The target was the biotin carboxyl carrier protein of acetyl-CoA carboxylase from Gemmataceae.

Target sequence: MSRHDLSEIDLRQGEQRICLRRGGPTGPPAVPPNVTENPTAAALPAPKAVEAAPPPAPPRQLHEIKSPTVGTFYAQEKPGSPPYVTVGSRVTPTTIVCQIEAMKIFNEITADCSGVIVEVCVQNKQFVEYGTVLFRVDPNA

Starting minibinder sequence: GPFYVNPNGSAAEEVMLAGERLRFVASARRVADRAFVELRDADGNLLMLLIFELADGRPKHQRALFRDDGRTLEIIIEVDRDGRVEMTMRPRN

This is the structural model for those sequences.
Amino acid sequence: MSRHDLSEIDLRQGEQRICLRRGGPTGPPAVPPNVTENPTAAALPAPKAVEAAPPPAPPRQLHEIKSPTVGTFYAQEKPGSPPYVTVGSRVTPTTIVCQIEAMKIFNEITADCSGVIVEVCVQNKQFVEYGTVLFRVDPNA
Amino acid sequence: GPFYVNPNGSAAEEVMLAGERLRFVASARRVADRAFVELRDADGNLLMLLIFELADGRPKHQRALFRDDGRTLEIIIEVDRDGRVEMTMRPRN
Repeated sequence: MSRHDLSEIDLRQGEQRICLRRGGPTGPPAVPPNVTENPTAAALPAPKAVEAAPPPAPPRQLHEIKSPTVGTFYAQEKPGSPPYVTVGSRVTPTTIVCQIEAMKIFNEITADCSGVIVEVCVQNKQFVEYGTVLFRVDPNA
Repeated sequence: GPFYVNPNGSAAEEVMLAGERLRFVASARRVADRAFVELRDADGNLLMLLIFELADGRPKHQRALFRDDGRTLEIIIEVDRDGRVEMTMRPRN
């Protein structure tokens, strides 16, 4: 029983068929893979379940301010200083909203948009990665 | 003054900070519509990795502060639409 008999025909074809035949008629997986039904929805649309609360204000196209790097989030310039921004603060594209620190380098993050901060998505001293959402901004407020 | 790093290139710069000569190596790499900008110290330690999204065709700007033992170095990073990096290092005060 060489690898060529089973692994090539069975695993390659099986692997390829399994990967290529989503929810195919092959025996027990007659149930479609969750790919068709809701994989992104089940994992990602959990925020829609938040609709149990009273409806928010009319739908807003919120802008997300994201980290350009890895590091530690600081809401203020120095310990003991007031935060750069809070919920309700108005920002312009050049408004500094936080710092992200790694290795004694403090990256000043600007809003790069205009509007009002509606959410601070991270806590002071929280570790963040590239693409972590730091703030949400309502550009139409 | 400013110094320049071409896409997929590197450049070294020295700056005097409070009487000490510091050496940094900046490198840039472009993969598709992203520019990766690294800054390393003289010993090769990675101090900063910034990722810029270039797909909108707009220049990018980042200000950072290197702070060590009461000393501050201002670092200005500008990335053009082609991924070329201009970096300026200034002692603060």

All structures and binding outcomes here were predictions drawn from modelled interfaces, and none was measured.

## Round 1: L46I

The L46I replacement did essentially nothing to predicted binding, and the starting design remained the baseline. Binder Leu46 sat in a loop and only grazed target Met103, as did the isoleucine. Although the binder shifted on the target, exchanging these hydrophobic isomers at the fringe of the interface seemed to matter little.

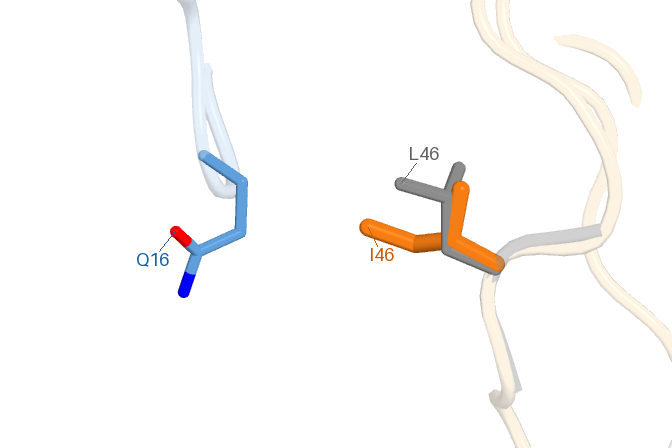
L46I and target Gln16, with the old binder laid onto the new pose; close-ups show old side chains in gray, new ones in orange and target residues in blue. Dashes in these pictures mark polar contacts in a single prediction; the text follows the consensus of the predictions, so the two can differ.

## Round 2: M48I

The M48I variant was predicted to associate far less readily than the baseline and was dropped. Binder Met48, on strand 5, lay against target Ile105, and isoleucine kept that contact, so the contacts did not explain the loss. Possibly a side chain branched at its beta carbon fitted less well than flexible methionine.

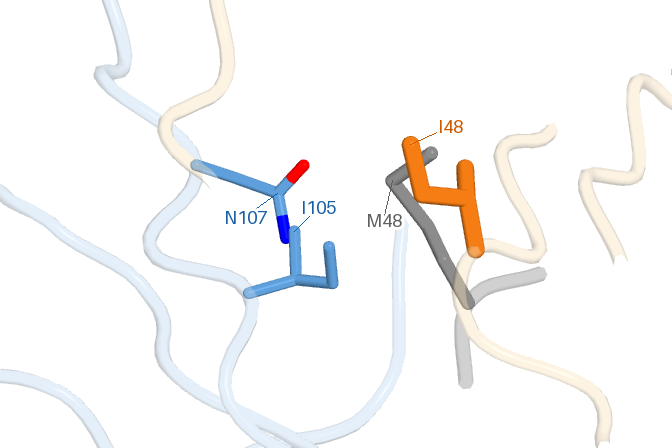
M48I beside target Ile105 and Asn107.

## Round 3: R34H/F66M

R34H/F66M weakened predicted affinity and was not kept. On binder strand 4, Arg34 had rested against target Tyr130, whereas histidine hydrogen-bonded to it. On strand 6, Phe66 had covered target Lys104 and Ile105, but methionine reached only Ile105. An aromatic face suits the hydrocarbon stem of lysine, so losing it may have hurt, though either replacement could have been responsible.

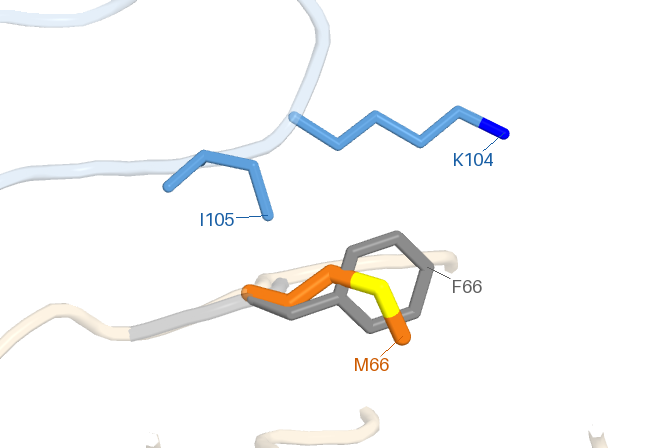
F66M with target Lys104 and Ile105, the old binder laid onto the new pose.

## Round 4: L47Y/Q62H

Once L47Y/Q62H was introduced, the modelled interaction strengthened, and this variant became the baseline. Tyr47, on binder strand 5, leaned on target Ile105 as leucine had, now with a broad ring. On strand 6, Gln62 had hydrogen-bonded to the backbone of target Glu108, while His62 both hydrogen-bonded to and lay against target Asn107. A compact polar ring plausibly suited that amide, but the gain belonged to the pair.

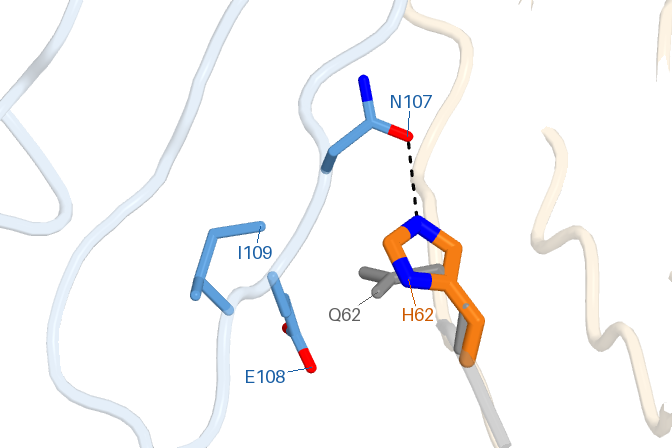
Q62H with target Asn107, Glu108 and Ile109, the old binder laid onto the new pose.

## Round 5: M48Q

When M48Q was applied, predicted binding went up, and the baseline now carried L47Y/M48Q/Q62H. Binder Gln48 preserved methionine's contact with target Ile105 and added a hydrogen bond to target Asn107. Glutamine is similarly long and flexible but ends in an amide, so it could probably serve both a hydrophobic neighbour and a polar one.

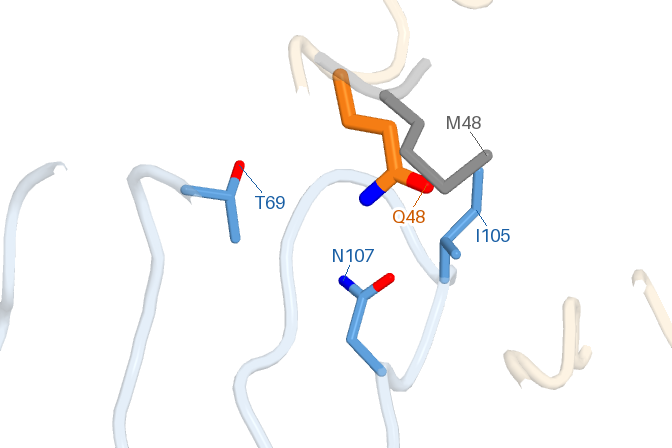
M48Q among target Thr69, Ile105 and Asn107.

## Round 6: L39F/R67E

The effect of L39F/R67E was to reduce predicted binding, so the baseline stood. Binder position 39, on strand 4, only brushed target Ile105 with either side chain. Glu67, like Arg67, paired its backbone with target Lys104 and lay against target Phe106.

Elsewhere, binder Gln48 gained hydrogen bonds to the backbone of target Ala102 and Ile105, while binder Leu50 lost contact with target Pro68. That loss or the charge reversal may have contributed, but the extra hydrogen bonds did not ensure a better design.

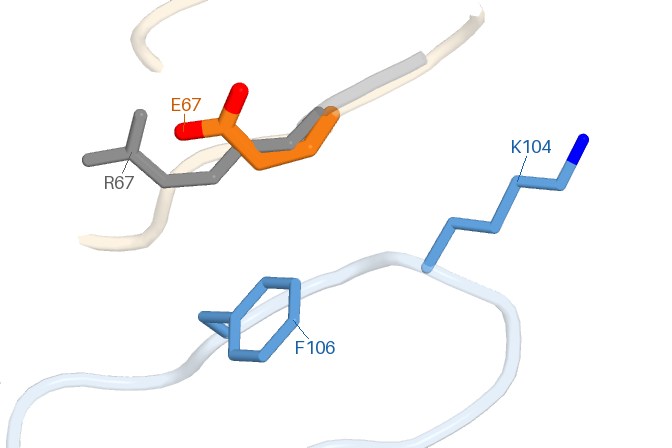
R67E beside target Lys104 and Phe106.

## Round 7: F66V/R67K

The F66V/R67K variant was expected to bind less readily than the baseline and was set aside. Binder Lys67 retained arginine's charge, its backbone bond to target Lys104 and its contact with target Phe106. The small Val66 touched target Ile105 but no longer Lys104, and binder Asp68 also stopped packing against that lysine. As in round 3, uncovering Lys104 was a plausible cause, though not an isolated one.

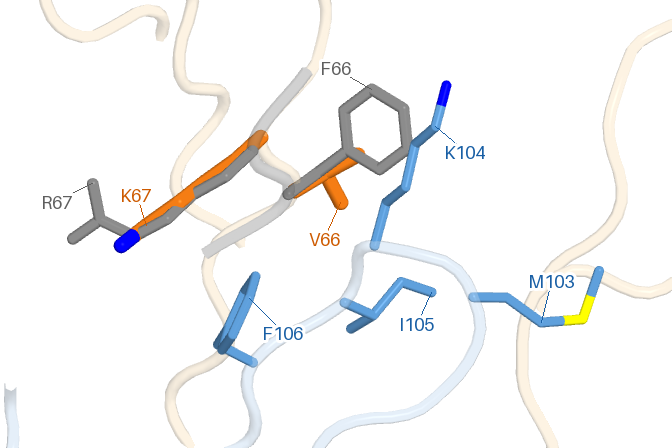
F66V/R67K with target Met103, Lys104, Ile105 and Phe106.

## Round 8: H62Y

H62Y sharply weakened predicted affinity and was discarded. Binder His62 had hydrogen-bonded to and rested on target Asn107, whereas tyrosine left it for target Pro68 and Ile109. Those hydrophobic contacts evidently did not compensate. This lone replacement showed that position 62 mattered, and suggested that the larger ring could not reproduce histidine's fit.

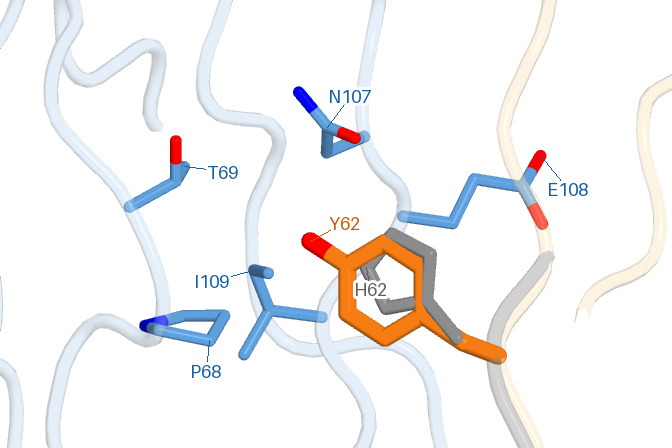
H62Y with target Pro68, Thr69, Asn107, Glu108 and Ile109, the old binder laid onto the new pose.

## Round 9: L65D

With L65D in place, the computed interaction persisted almost unaltered, and the baseline kept leucine. Binder position 65, on strand 6, formed a backbone hydrogen bond with target Phe106 both before and after. Pairing between strands uses main-chain atoms, which probably explained why even a switch from hydrophobic to acidic was tolerated.

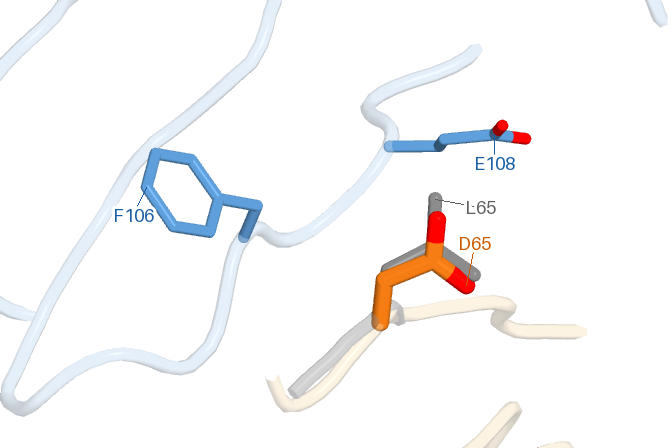
L65D near target Phe106 and Glu108.

## Round 10: H62Y/F66N

When H62Y/F66N was applied, predicted binding fell steeply, and neither replacement was retained. Binder Tyr62 again traded target Asn107 for Pro68 and Ile109. The small, polar Asn66 kept target Ile105 but lost Lys104, while binder Leu65 gained contact with target Glu108. Since H62Y alone had caused a large drop, the cost of F66N could not be read from this round.

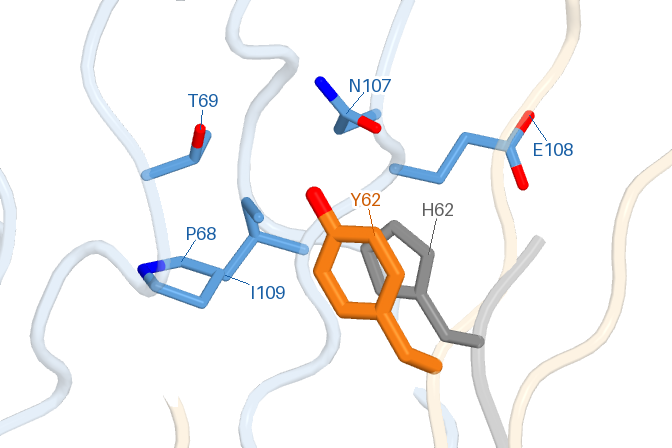
H62Y among target Pro68, Thr69, Asn107, Glu108 and Ile109.

## Round 11: D56N

D56N made essentially no difference to predicted binding and was not adopted. Binder Asp56, in a loop, had sat near the like charge of target Asp112, and neutral asparagine made no lasting target contact. However, the salt bridge from binder Arg58 to Asp112 also disappeared. Relieved repulsion and lost attraction may have cancelled, or this edge may simply have contributed little.

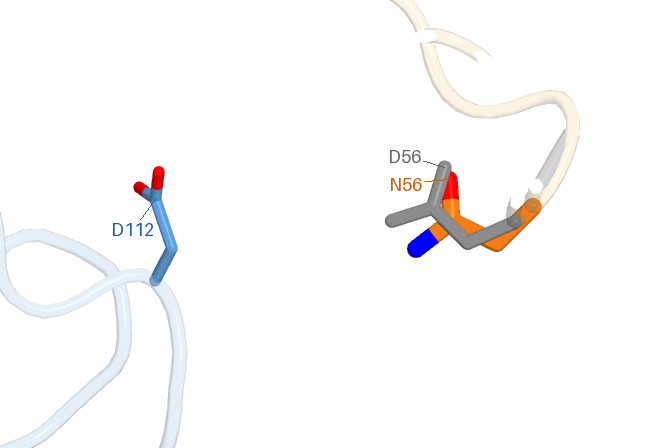
D56N near target Asp112.

## Round 12: Q48Y

The Q48Y variant associated less readily than the baseline in the prediction, so glutamine stayed. Binder Tyr48 still lay against target Ile105 but lacked the hydrogen bond to target Asn107. Tyrosine has a polar hydroxyl, yet its rigid ring presumably could not place that group where glutamine had placed its amide.

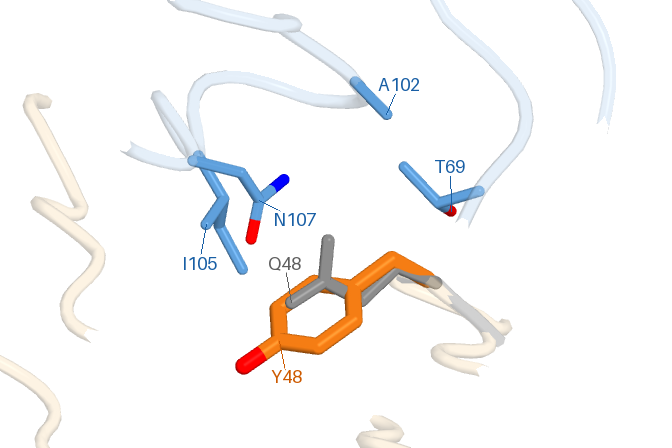
Q48Y with target Thr69, Ala102, Ile105 and Asn107.

## Round 13: Q48L/F66R

Q48L/F66R lowered predicted affinity and was not carried forward. Binder Leu48 kept target Ile105, but its hydrocarbon side chain could not hydrogen-bond to target Asn107. Binder Arg66 also kept Ile105 while losing target Lys104, whose positive charge would make a poor partner for arginine. Each replacement gave up a contact, and their shares of the loss were unresolved.

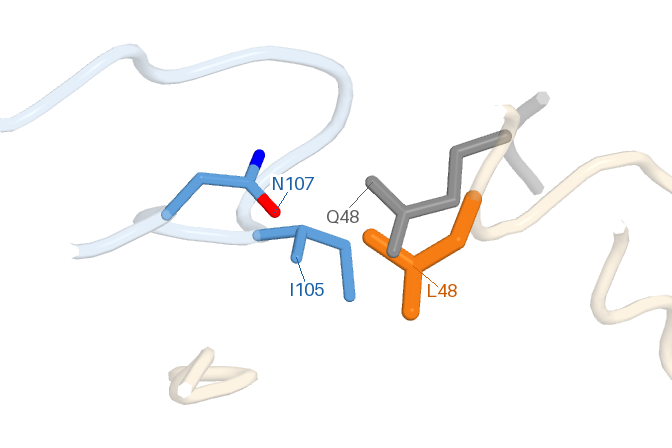
Q48L beside target Ile105 and Asn107, the old binder laid onto the new pose.

## Round 14: H62E/L65V

Once H62E/L65V was introduced, the modelled interaction weakened greatly, and the baseline was unchanged. Binder Glu62 still touched target Asn107 but lost histidine's hydrogen bond, and the binder moved on the target. Val65 preserved the backbone bond to target Phe106. The earlier tolerance of aspartate at 65 made H62E the likelier cause, although valine was never tried alone.

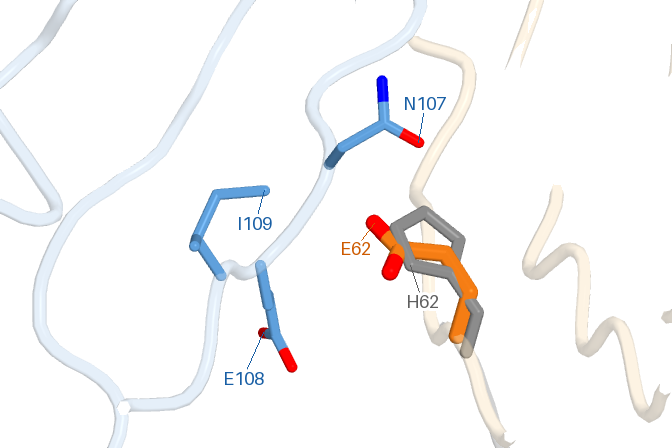
H62E with target Asn107, Glu108 and Ile109, the old binder laid onto the new pose.

## Round 15: L49K/I51F

With L49K/I51F applied, expected binding went down, and the pair was dropped. On binder strand 5, Lys49 kept leucine's backbone hydrogen bond to target Thr69 and added a backbone hydrogen bond and packing with target Tyr130. Phe51 kept isoleucine's backbone pairing with target Pro68 and its contact with Tyr130, and now also pressed against Pro68.

The pose shifted, however, and binder Glu53 lost its hydrogen bond to Tyr130. The larger side chains may have gained their contacts by disturbing a better arrangement.

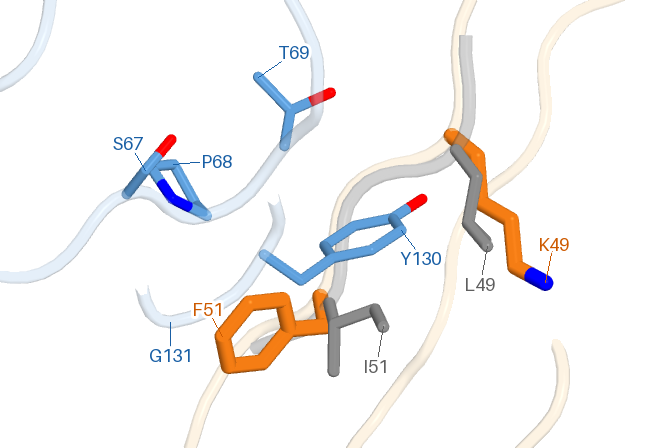
L49K/I51F with target Ser67, Pro68, Thr69, Tyr130 and Gly131.

## Round 16: Q48L/H62Q

Q48L/H62Q greatly reduced predicted binding relative to the baseline and was not kept. Binder Leu48 held only target Ile105, and Gln62 returned to its original hydrogen bond with the backbone of target Glu108. Neither position now engaged target Asn107, a likely reason for the drop. Near target Asp112, binder Lys60 also lost its salt bridge, and the close like-charge approach of binder Asp56 disappeared.

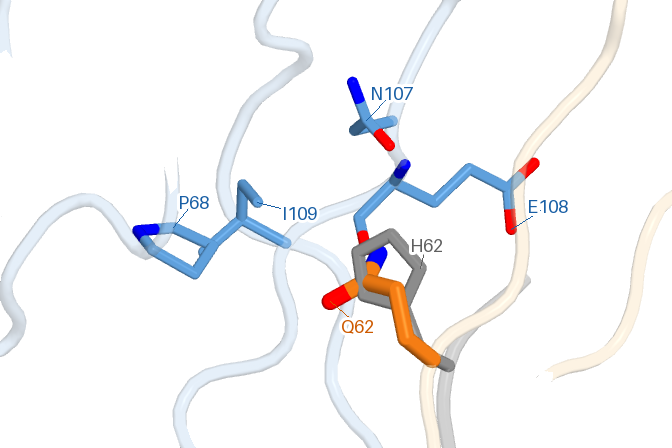
H62Q among target Pro68, Asn107, Glu108 and Ile109.

## Round 17: Y47L/H62Y

The Y47L/H62Y variant was predicted to associate much less readily than the baseline and was discarded. Binder Tyr47 had packed against target Ile105, whereas leucine only skimmed Ala102, Met103 and Ile105. Binder Tyr62 again reached target Pro68 and Ile109, but this time it also touched and hydrogen-bonded to Asn107.

That bond was therefore not sufficient in this variant. Histidine's size and geometry probably mattered too, and looser packing at 47 may have added to the loss.

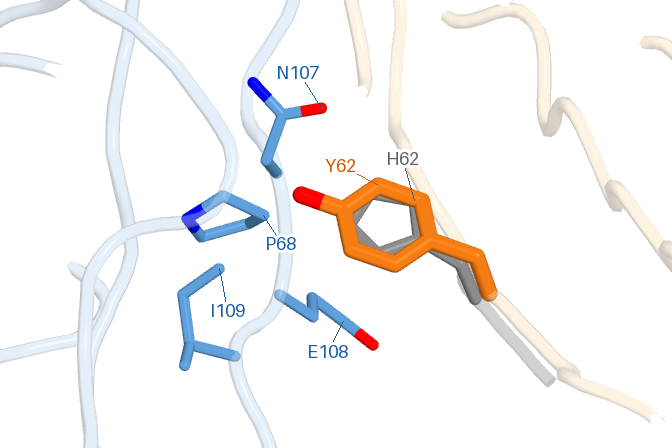
H62Y with target Pro68, Asn107, Glu108 and Ile109.

## What the predictions favored

The best design was the baseline from round 5, carrying L47Y/M48Q/Q62H. It was predicted to bind better than the start, and its interface was modelled with confidence.

Final sequence: GPFYVNPNGSAAEEVMLAGERLRFVASARRVADRAFVELRDADGNLYQLLIFELADGRPKHHRALFRDDGRTLEIIIEVDRDGRVEMTMRPRN

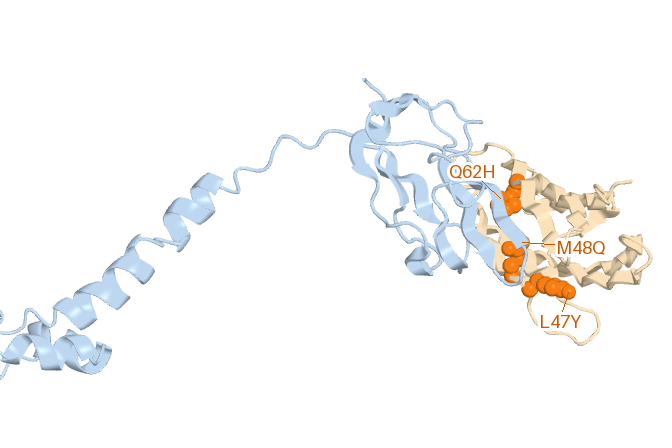
The whole final complex, with the target pale blue, the binder pale orange and the side chains that differ from the start as orange spheres.

Backbone hydrogen bonds framed the interface. Binder Arg63, Leu65 and Arg67 paired with target Glu108, Phe106 and Lys104, while binder Leu49 and Ile51 bonded to target Thr69 and Pro68. Binder Arg34, Ile51 and Glu53 surrounded target Tyr130. Salt bridges joined binder Arg63 to target Glu108, Asp68 to Lys104, and Arg58 and Lys60 to Asp112.

The clearest predicted preferences lay around target Ile105 and Asn107. Binder position 48 favored glutamine, whose flexible stem and amide served both, and position 62 favored the compact polar ring of histidine. Tyrosine at 47 and phenylalanine at 66 supplied aromatic packing on Ile105, with Phe66 also covering Lys104, although neither position was varied alone. Positions 46, 56 and 65 tolerated the single replacements tried.

The predictions argued against isoleucine or tyrosine at 48 and tyrosine at 62. With less certainty, because these came in pairs, they also disfavored leucine at 48, glutamate or glutamine at 62, giving up the ring at 66, and enlarging 49 and 51 together. Overall, they favored preserving the strand pairing and hydrophobic cover while meeting Asn107 with polar side chains of the right size and reach.